Engineer: The target is a Saprospiraceae bacterium protein containing a type I restriction enzyme HsdR N-terminal domain, with this sequence: MNLEKYFTFLKRNEGKIFDPIRKKWFIETKEEIVRQLMLHYLIYELKYGSGRIAVEKRIKLGNTIKRFDIVIYDLHIQPMILIECKSYTLDIKESAIYQIARYNITLKAPYLCITNGLIQNCAYINFTDMKIEKIDSLPYCISG

The starting design is a 65-residue minibinder: SLEELRKELLALAEEFEAELKKHGEKEILKIVKEIVEEAMANPKLYKKAKMIMQIIFDDFKKKNQ

Folding the sequences together gives this model.
């Protein structure tokens, strides 16, 4: 899935890009562009309310702190989707989804995604069956 | 017990690392070592770390049969 169609909706000024979740301007790196494209996709196509989305959330993992690119929470305030954003100049390796799966030691989010804005590598973890499955797209927000 | 979970996690990790080395999978090997390191820093994570390790290992084996 190519997120380029959202590029014209990004708020950009003088080498900075606005994040509507964090409500701040950030330096417009290639990775930040991809993060903002992904946020627009989540909000406007998949219909997740901004209150369900955390961006660059810092979580203590043992003796270290991990900053998660995007986390989407369900209606019970549990992590549902973990998203890693890479520069659009980087390839997405098949094994990269395992790095995102590692974060579930702390978060237990069933949906995983890594994107460079041009392609998405998405997976679903079934914790009951202890399996990870490749999926074609992330779920739309369901009222509930 | 926590000690049983710790032993099970380390045994699983050792088995997975051996398989990864046979396939030359340096990136996944790093991920496995990070999972172990993270769990060793916090025993409350042993069960979750073992679960995630097993999920990844089974998927890797399936794809590399």
């Amino acid at each position: 899935m190519n997120l380029e169609k959202y590029f014209t909706f990004l708020k950009r000024n003088e080498g900075k890009i606005f994040d509507p979740i964090r409500k701040k301007w950030f330096i417009e790196t290639k990775e930040e562009i991809v993060r903002q494209l992904m946020l627009h996709y989540l909000i406007y196509e998949l219909k997740y309310g901004s209150g369900r989305i955390a961006v660059e959330k810092r979580i203590k993992l043992g003796n270290t702190i991990k900053r998660f690119d995007i986390v989407i929470y369900d209606l019970h305030i549990q992590p549902m989707i973990l998203i890693e954003c890479k520069s659009y100049t980087l390839d997405i390796k098949e094994s990269a989804i395992y790095q995102i799966a590692r974060y579930n030691i702390t978060l237990k989010a069933p949906y995983l995604c890594i994107t460079n804005g041009l392609i998405q590598n998405c997976a679903y973890i079934n914790f009951t069956d202890m399996k990870i499955e490749k999926i074609d797209s992330l779920p739309y927000c369901i009222s509930g | 017990s926590l000690e049983e979970l710790r032993k099970e996690l380390l045994a699983l990790a050792e088995e997975f690392e051996a398989e990864l080395k046979k396939h030359g999978e340096k990136e996944i090997l790093k991920i496995v070592k990070e999972i172990v390191e993270e769990a060793m820093a916090n025993p409350k994570l042993y069960k979750k770390a073992k679960m995630i390790m097993q999920i990844i290992f089974d998927d890797f084996k399936k794809k590399n049969q």

Where does it sit?

Analyst: Its second and third helices cover a target helix bearing Y98, Q99, A101, R102 and I105. The third also reaches the target's F127, M130 and I132, while the target's L61 to T64 lie at the edge. The structures, and all verdicts on binding, are computed rather than measured.

Engineer: Take E34D+L45I. The binder's E34 hydrogen-bonds to the target's Q99 and forms a salt bridge with its R102. L45, in a binder loop, touches the target's I105.

Analyst: The mutant ranks about level with the start, which remains the working design. The shorter D34 still touches R102 but loses both polar bonds, and I45 keeps the I105 contact. Those bonds may be dispensable, or the mutations may offset each other.

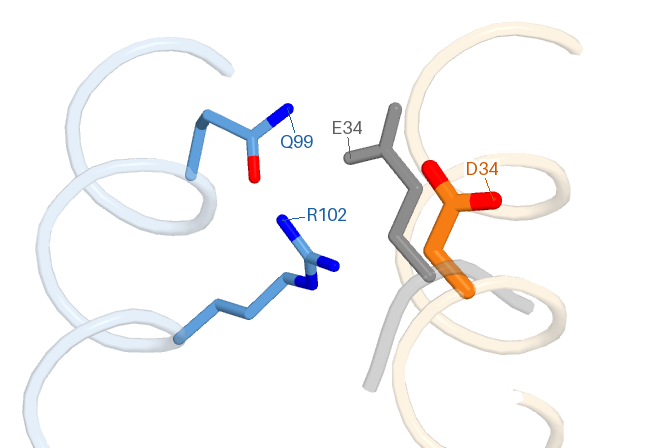
E34D beside target Q99 and R102, with the old side chain gray, the new one orange and target residues blue. These views use one predicted model apiece and draw its polar contacts as dashes; the text counts only contacts that most of the models share.

Engineer: What about E38D? E38, in the second helix, also pairs with the target's R102.

Analyst: It comes out ahead in the prediction and becomes the working design. D38 keeps the salt bridge, while the binder's I31 loses contact with R102. A shorter, less flexible acid may hold the arginine more favorably.

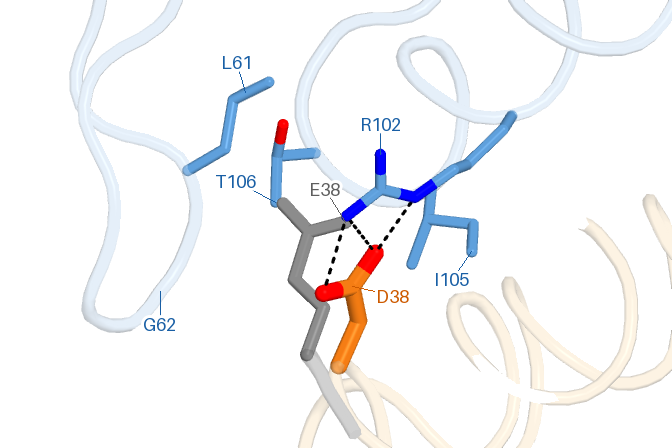
E38D with target L61, G62, R102, I105 and T106.

Engineer: And I35F? I35 lies against the target's R102 and I105.

Analyst: That ranks lower and is dropped. F35 touches the same residues, but the binder loses E34's bond to Q99 and contacts from K48 and I56. The bulky ring probably disturbs the surrounding fit.

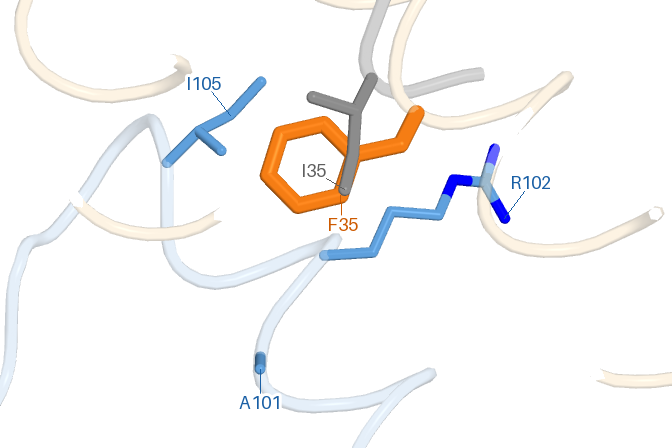
I35F with target A101, R102 and I105.

Engineer: I55, in the third helix, rests on the target's M130, K131 and I132. What does I55G do?

Analyst: The mutant is predicted to bind far more weakly, so I55 stays. Glycine only grazes M130, and the binder's Q54 and D59 lose contacts too. It likely leaves a hydrophobic patch uncovered and may loosen the helix.

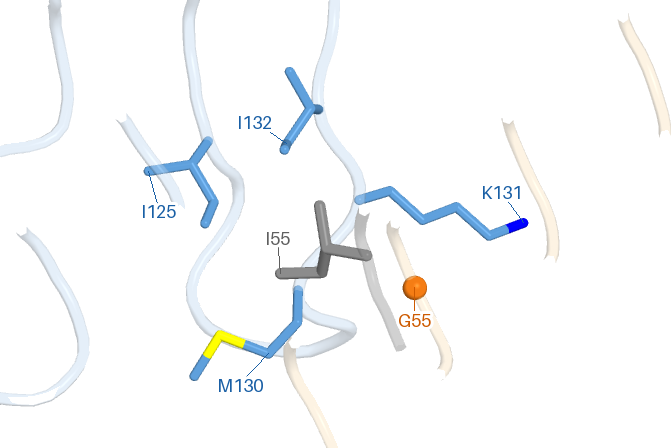
I55G with target I125, M130, K131 and I132.

Engineer: How about I56F+F60L? I56 touches the target's Y98 and A101, and F60 has a backbone hydrogen bond with Y98.

Analyst: It is far inferior by the score and is discarded. F56 reaches the target's I132 as well, but L60 hardly meets Y98, and the binder's D59 loses its hydrogen bond to that tyrosine. Disruption around Y98 is a plausible cause, though neither mutation is isolated.

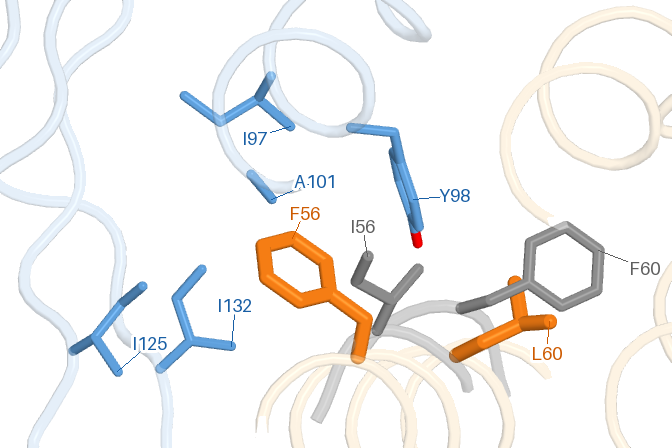
I56F+F60L with target I97, Y98, A101, I125 and I132.

Engineer: Consider N64H, near the binder's C-terminus. N64 has no lasting contact with the target.

Analyst: This ranks higher and is carried forward. H64 has no stable contact either. Elsewhere, the binder's D38, A41 and I52 gain the target's L61, G62 and A101, respectively, while other contacts fade. The contacts offer no direct explanation.

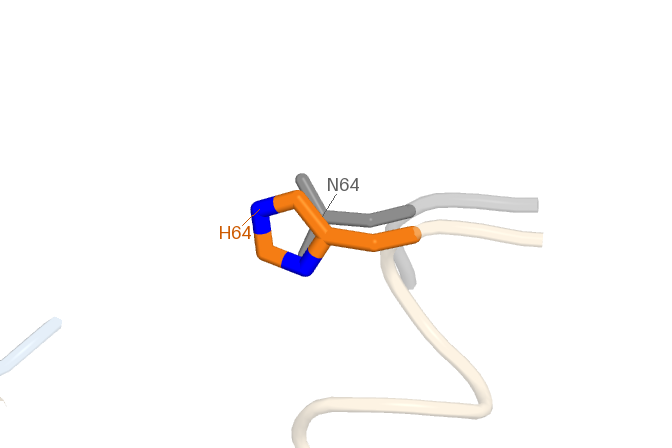
N64H, with no target residue close enough to draw.

Engineer: What of D38L+M51L? D38 touches the target's L61 and pairs with its R102, while M51 lies on the target's F127 and M130.

Analyst: The pair comes out far behind in the prediction and is not kept. L51 retains methionine's partners. L38 touches the target's L61 and I105 but cannot form the salt bridge. That loss is the likelier cause, although M51L may contribute.

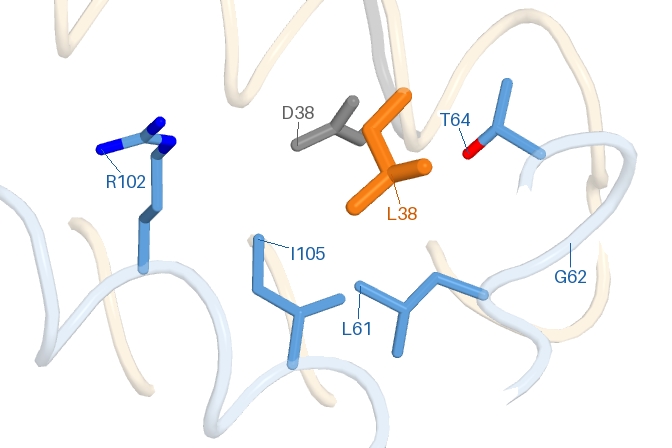
D38L with target L61, G62, T64, R102 and I105.

Engineer: Now L45I+K48D. L45 only brushes the target's L61, G62, I105 and T106, and K48, in the third helix, touches I105.

Analyst: Tighter binding is predicted, and both mutations join the working design. I45 settles against I105, and D48 forms a salt bridge with the target's K108. Putting an acid near that lysine plausibly helps, but the credit cannot be divided.

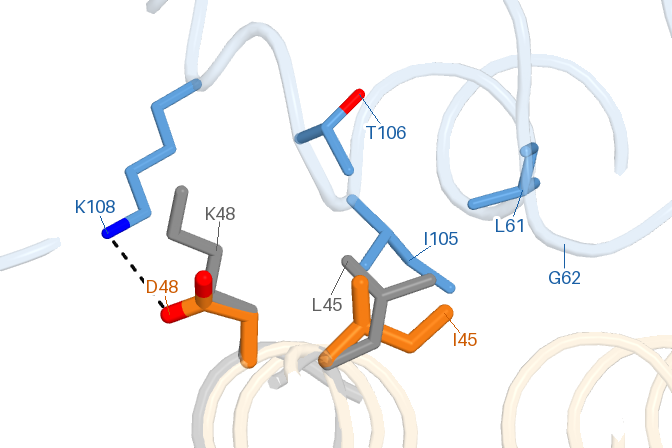
L45I+K48D with target L61, G62, I105, T106 and K108.

Engineer: I52 sits against the target's A101 and I105. How does I52V fare?

Analyst: The ranking hardly moves, so I52 stays. Valine keeps both contacts, and the binder's I55 gains the target's I125. A smaller hydrophobic side chain seems sufficient.

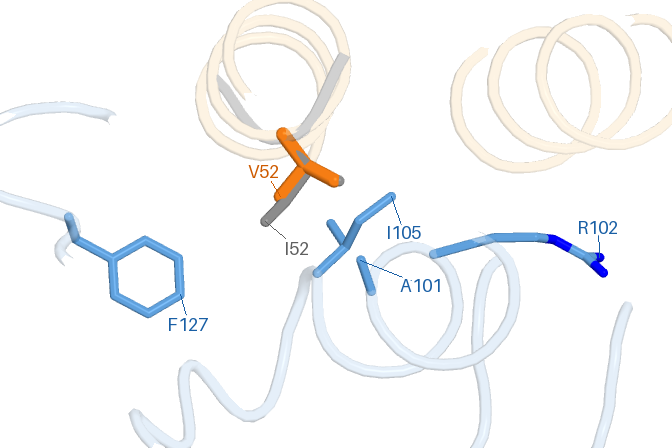
I52V with target A101, R102, I105 and F127.

Engineer: And I52M, replacing that same isoleucine over A101 and I105?

Analyst: It is also level by the score and is not adopted. Methionine additionally reaches the target's N104, I125 and F127, while the binder's I45 loses I105. The position appears tolerant, with no net reward for extra reach.

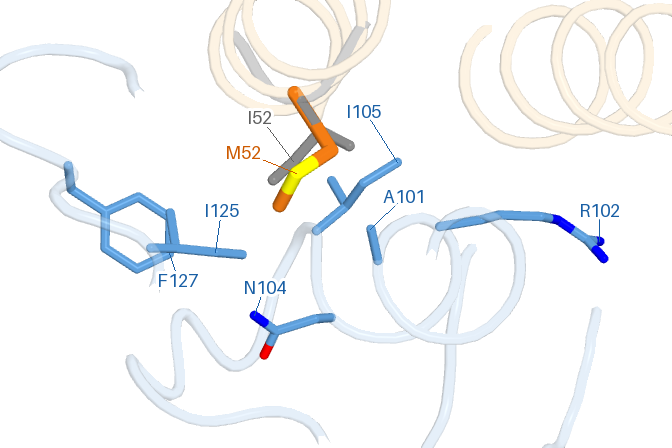
I52M with target A101, R102, N104, I105, I125 and F127.

Engineer: Take M51F+D59I. M51 contacts the target's F127 and M130. D59 touches the target's Y98 and I132 and hydrogen-bonds to the tyrosine.

Analyst: This mutant is predicted to bind more weakly and is set aside. F51 adds the target's I125, but I59 cannot keep the hydrogen bond, and the binder's E25 comes near the target's like-charged E94. The lost bond, repulsion or added bulk could each matter.

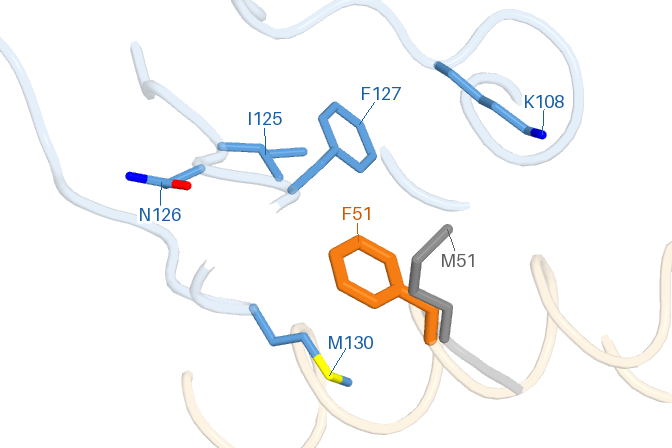
M51F with target K108, I125, N126, F127 and M130.

Engineer: What about N42Y? N42, in the binder's loop, just skims the target's G62.

Analyst: It ranks about the same, leaving the working design unchanged. Y42 lies against the target's L61 and G62, which the binder's D38 and A41 relinquish, and D38 pairs with the target's K66. The ring seems merely to redistribute contacts.

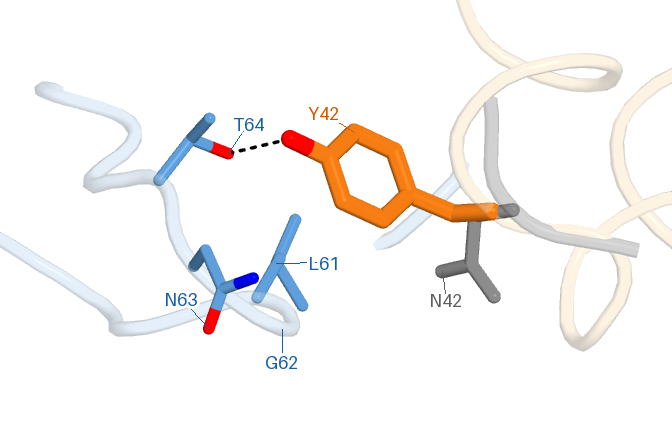
N42Y with target L61, G62, N63 and T64.

Engineer: E34 still bonds with the target's Q99 and R102. What happens with E34M?

Analyst: Predicted binding is essentially unchanged, and E34 stays. Methionine touches R102 without either polar bond, suggesting that this position needs no charge.

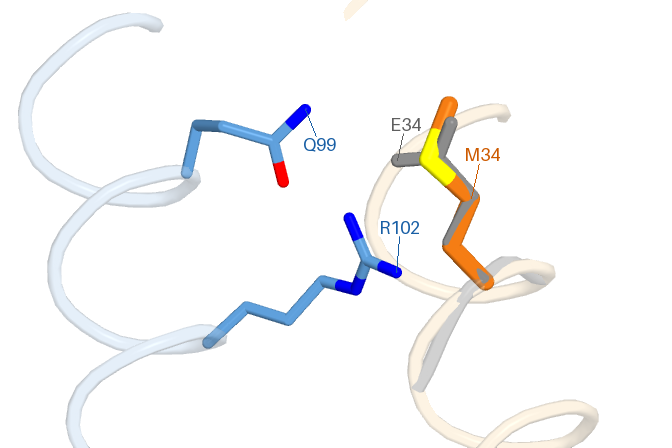
E34M with target Q99 and R102.

Engineer: And A41H? A41, in the second helix, meets the target's G62 and N63.

Analyst: The prediction is roughly a tie, so alanine remains. Histidine keeps those contacts and hydrogen-bonds to N63. At this edge, the new bond may simply replace one with water.

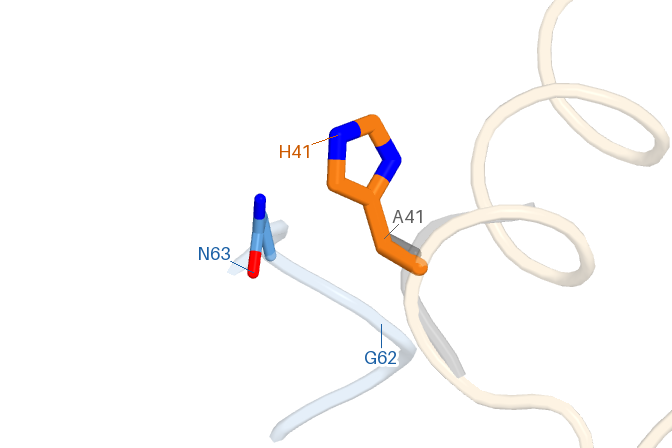
A41H with target G62 and N63.

Engineer: How does F60I do, given F60's backbone hydrogen bond with the target's Y98?

Analyst: It ranks alongside the working design and is not taken up. I60 rests against Y98 without that bond, so neither the bond nor the ring looks essential. This hints that I56F hurt the earlier pair, though leucine at 60 may behave differently.

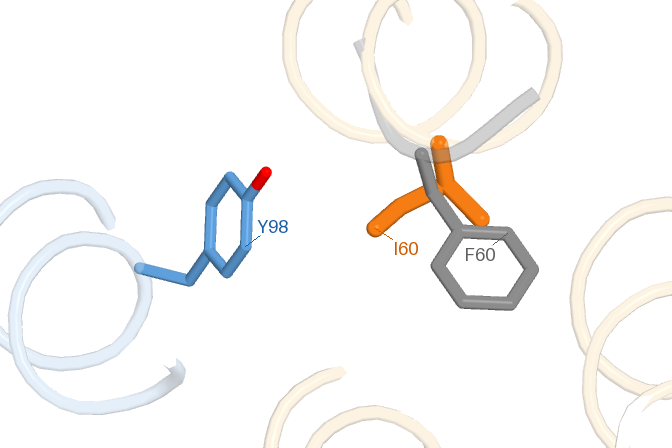
F60I with target Y98.

Engineer: Consider E34L+I52V. E34 bonds with the target's Q99 and R102, and I52 touches its A101 and I105.

Analyst: The score is comparable, and neither mutation is kept. L34 retains only nonpolar contact with R102, while V52 keeps isoleucine's partners. Both positions again seem forgiving.

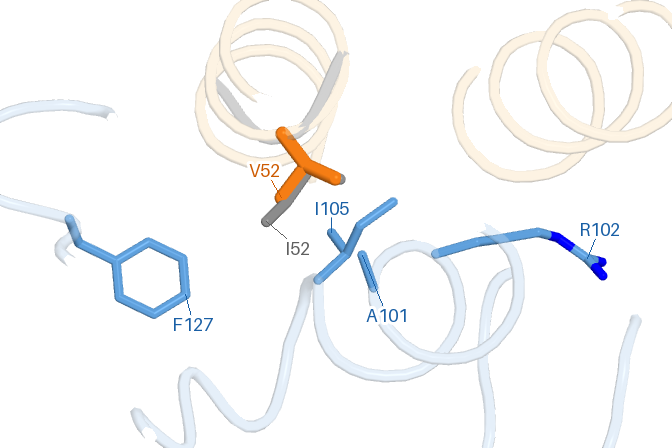
I52V with target A101, R102, I105 and F127.

Engineer: What of D48T+I55L? D48 pairs with the target's K108, and I55 covers its M130, K131 and I132.

Analyst: The mutant falls behind in the prediction and is dropped. T48 touches the target's I105 and K108 but has no salt bridge. L55 keeps its partners and adds the target's F127. The missing charge is a reasonable suspect, though leucine's shape could also cost something.

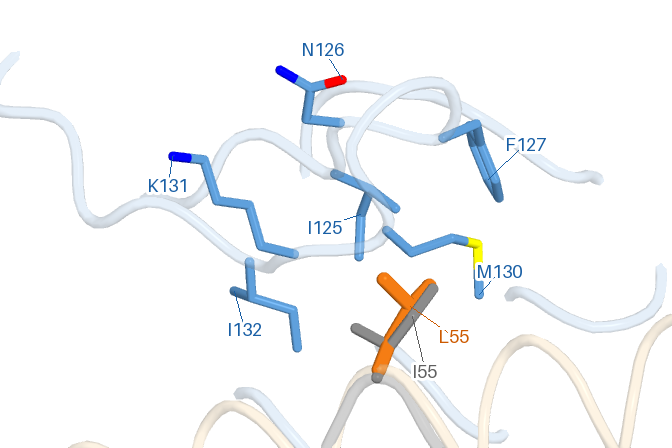
I55L with target I125, N126, F127, M130, K131 and I132.

Engineer: And the reversion H64N? The binder's H64 makes no persistent target contact.

Analyst: It ranks about equally, so H64 stays. Asparagine makes no lasting contact either. The earlier gain from histidine may therefore depend on context or reflect variation in the prediction.

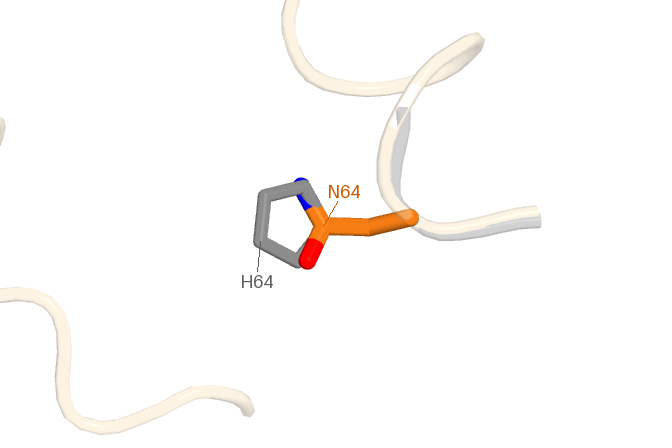
H64N, with no target residue near enough to show.

Engineer: Which design is best overall?

Analyst: The one carrying E38D+L45I+K48D+N64H. It ranks far higher than the start, and its interface is predicted with confidence: SLEELRKELLALAEEFEAELKKHGEKEILKIVKEIVEDAMANPKIYKDAKMIMQIIFDDFKKKHQ

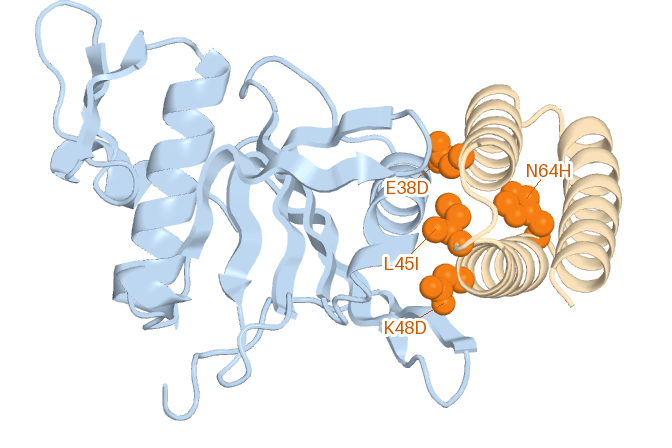
The final complex, with the target pale blue, the binder pale orange and side chains that differ from the start as orange spheres.

Engineer: What does this target want from a binder?

Analyst: The predictions favor a hydrophobic center flanked by acids. In the center, binder I35, I45 and I52 gather around the target's I105, while M51 and I55 cover its M130 patch, and I56 meets its Y98. Position 55 appears to need a substantial hydrophobic side chain, whereas 52 accepts valine, isoleucine or methionine.

On the flanks, aspartate is favored over glutamate at binder position 38, facing the target's R102. D48, facing the target's K108, and D59, bonding to its Y98, also look worth keeping, though the evidence comes from paired mutations. Binder positions 34, 41, 42 and 60 tolerate some change, and 64 shows no consistent preference.

The predictions argue against glycine at 55, phenylalanine at 35 and, less certainly, phenylalanine at 51 or 56 and uncharged replacements for the acids at 38, 48 and 59. Extra contacts alone do not reliably improve predicted binding.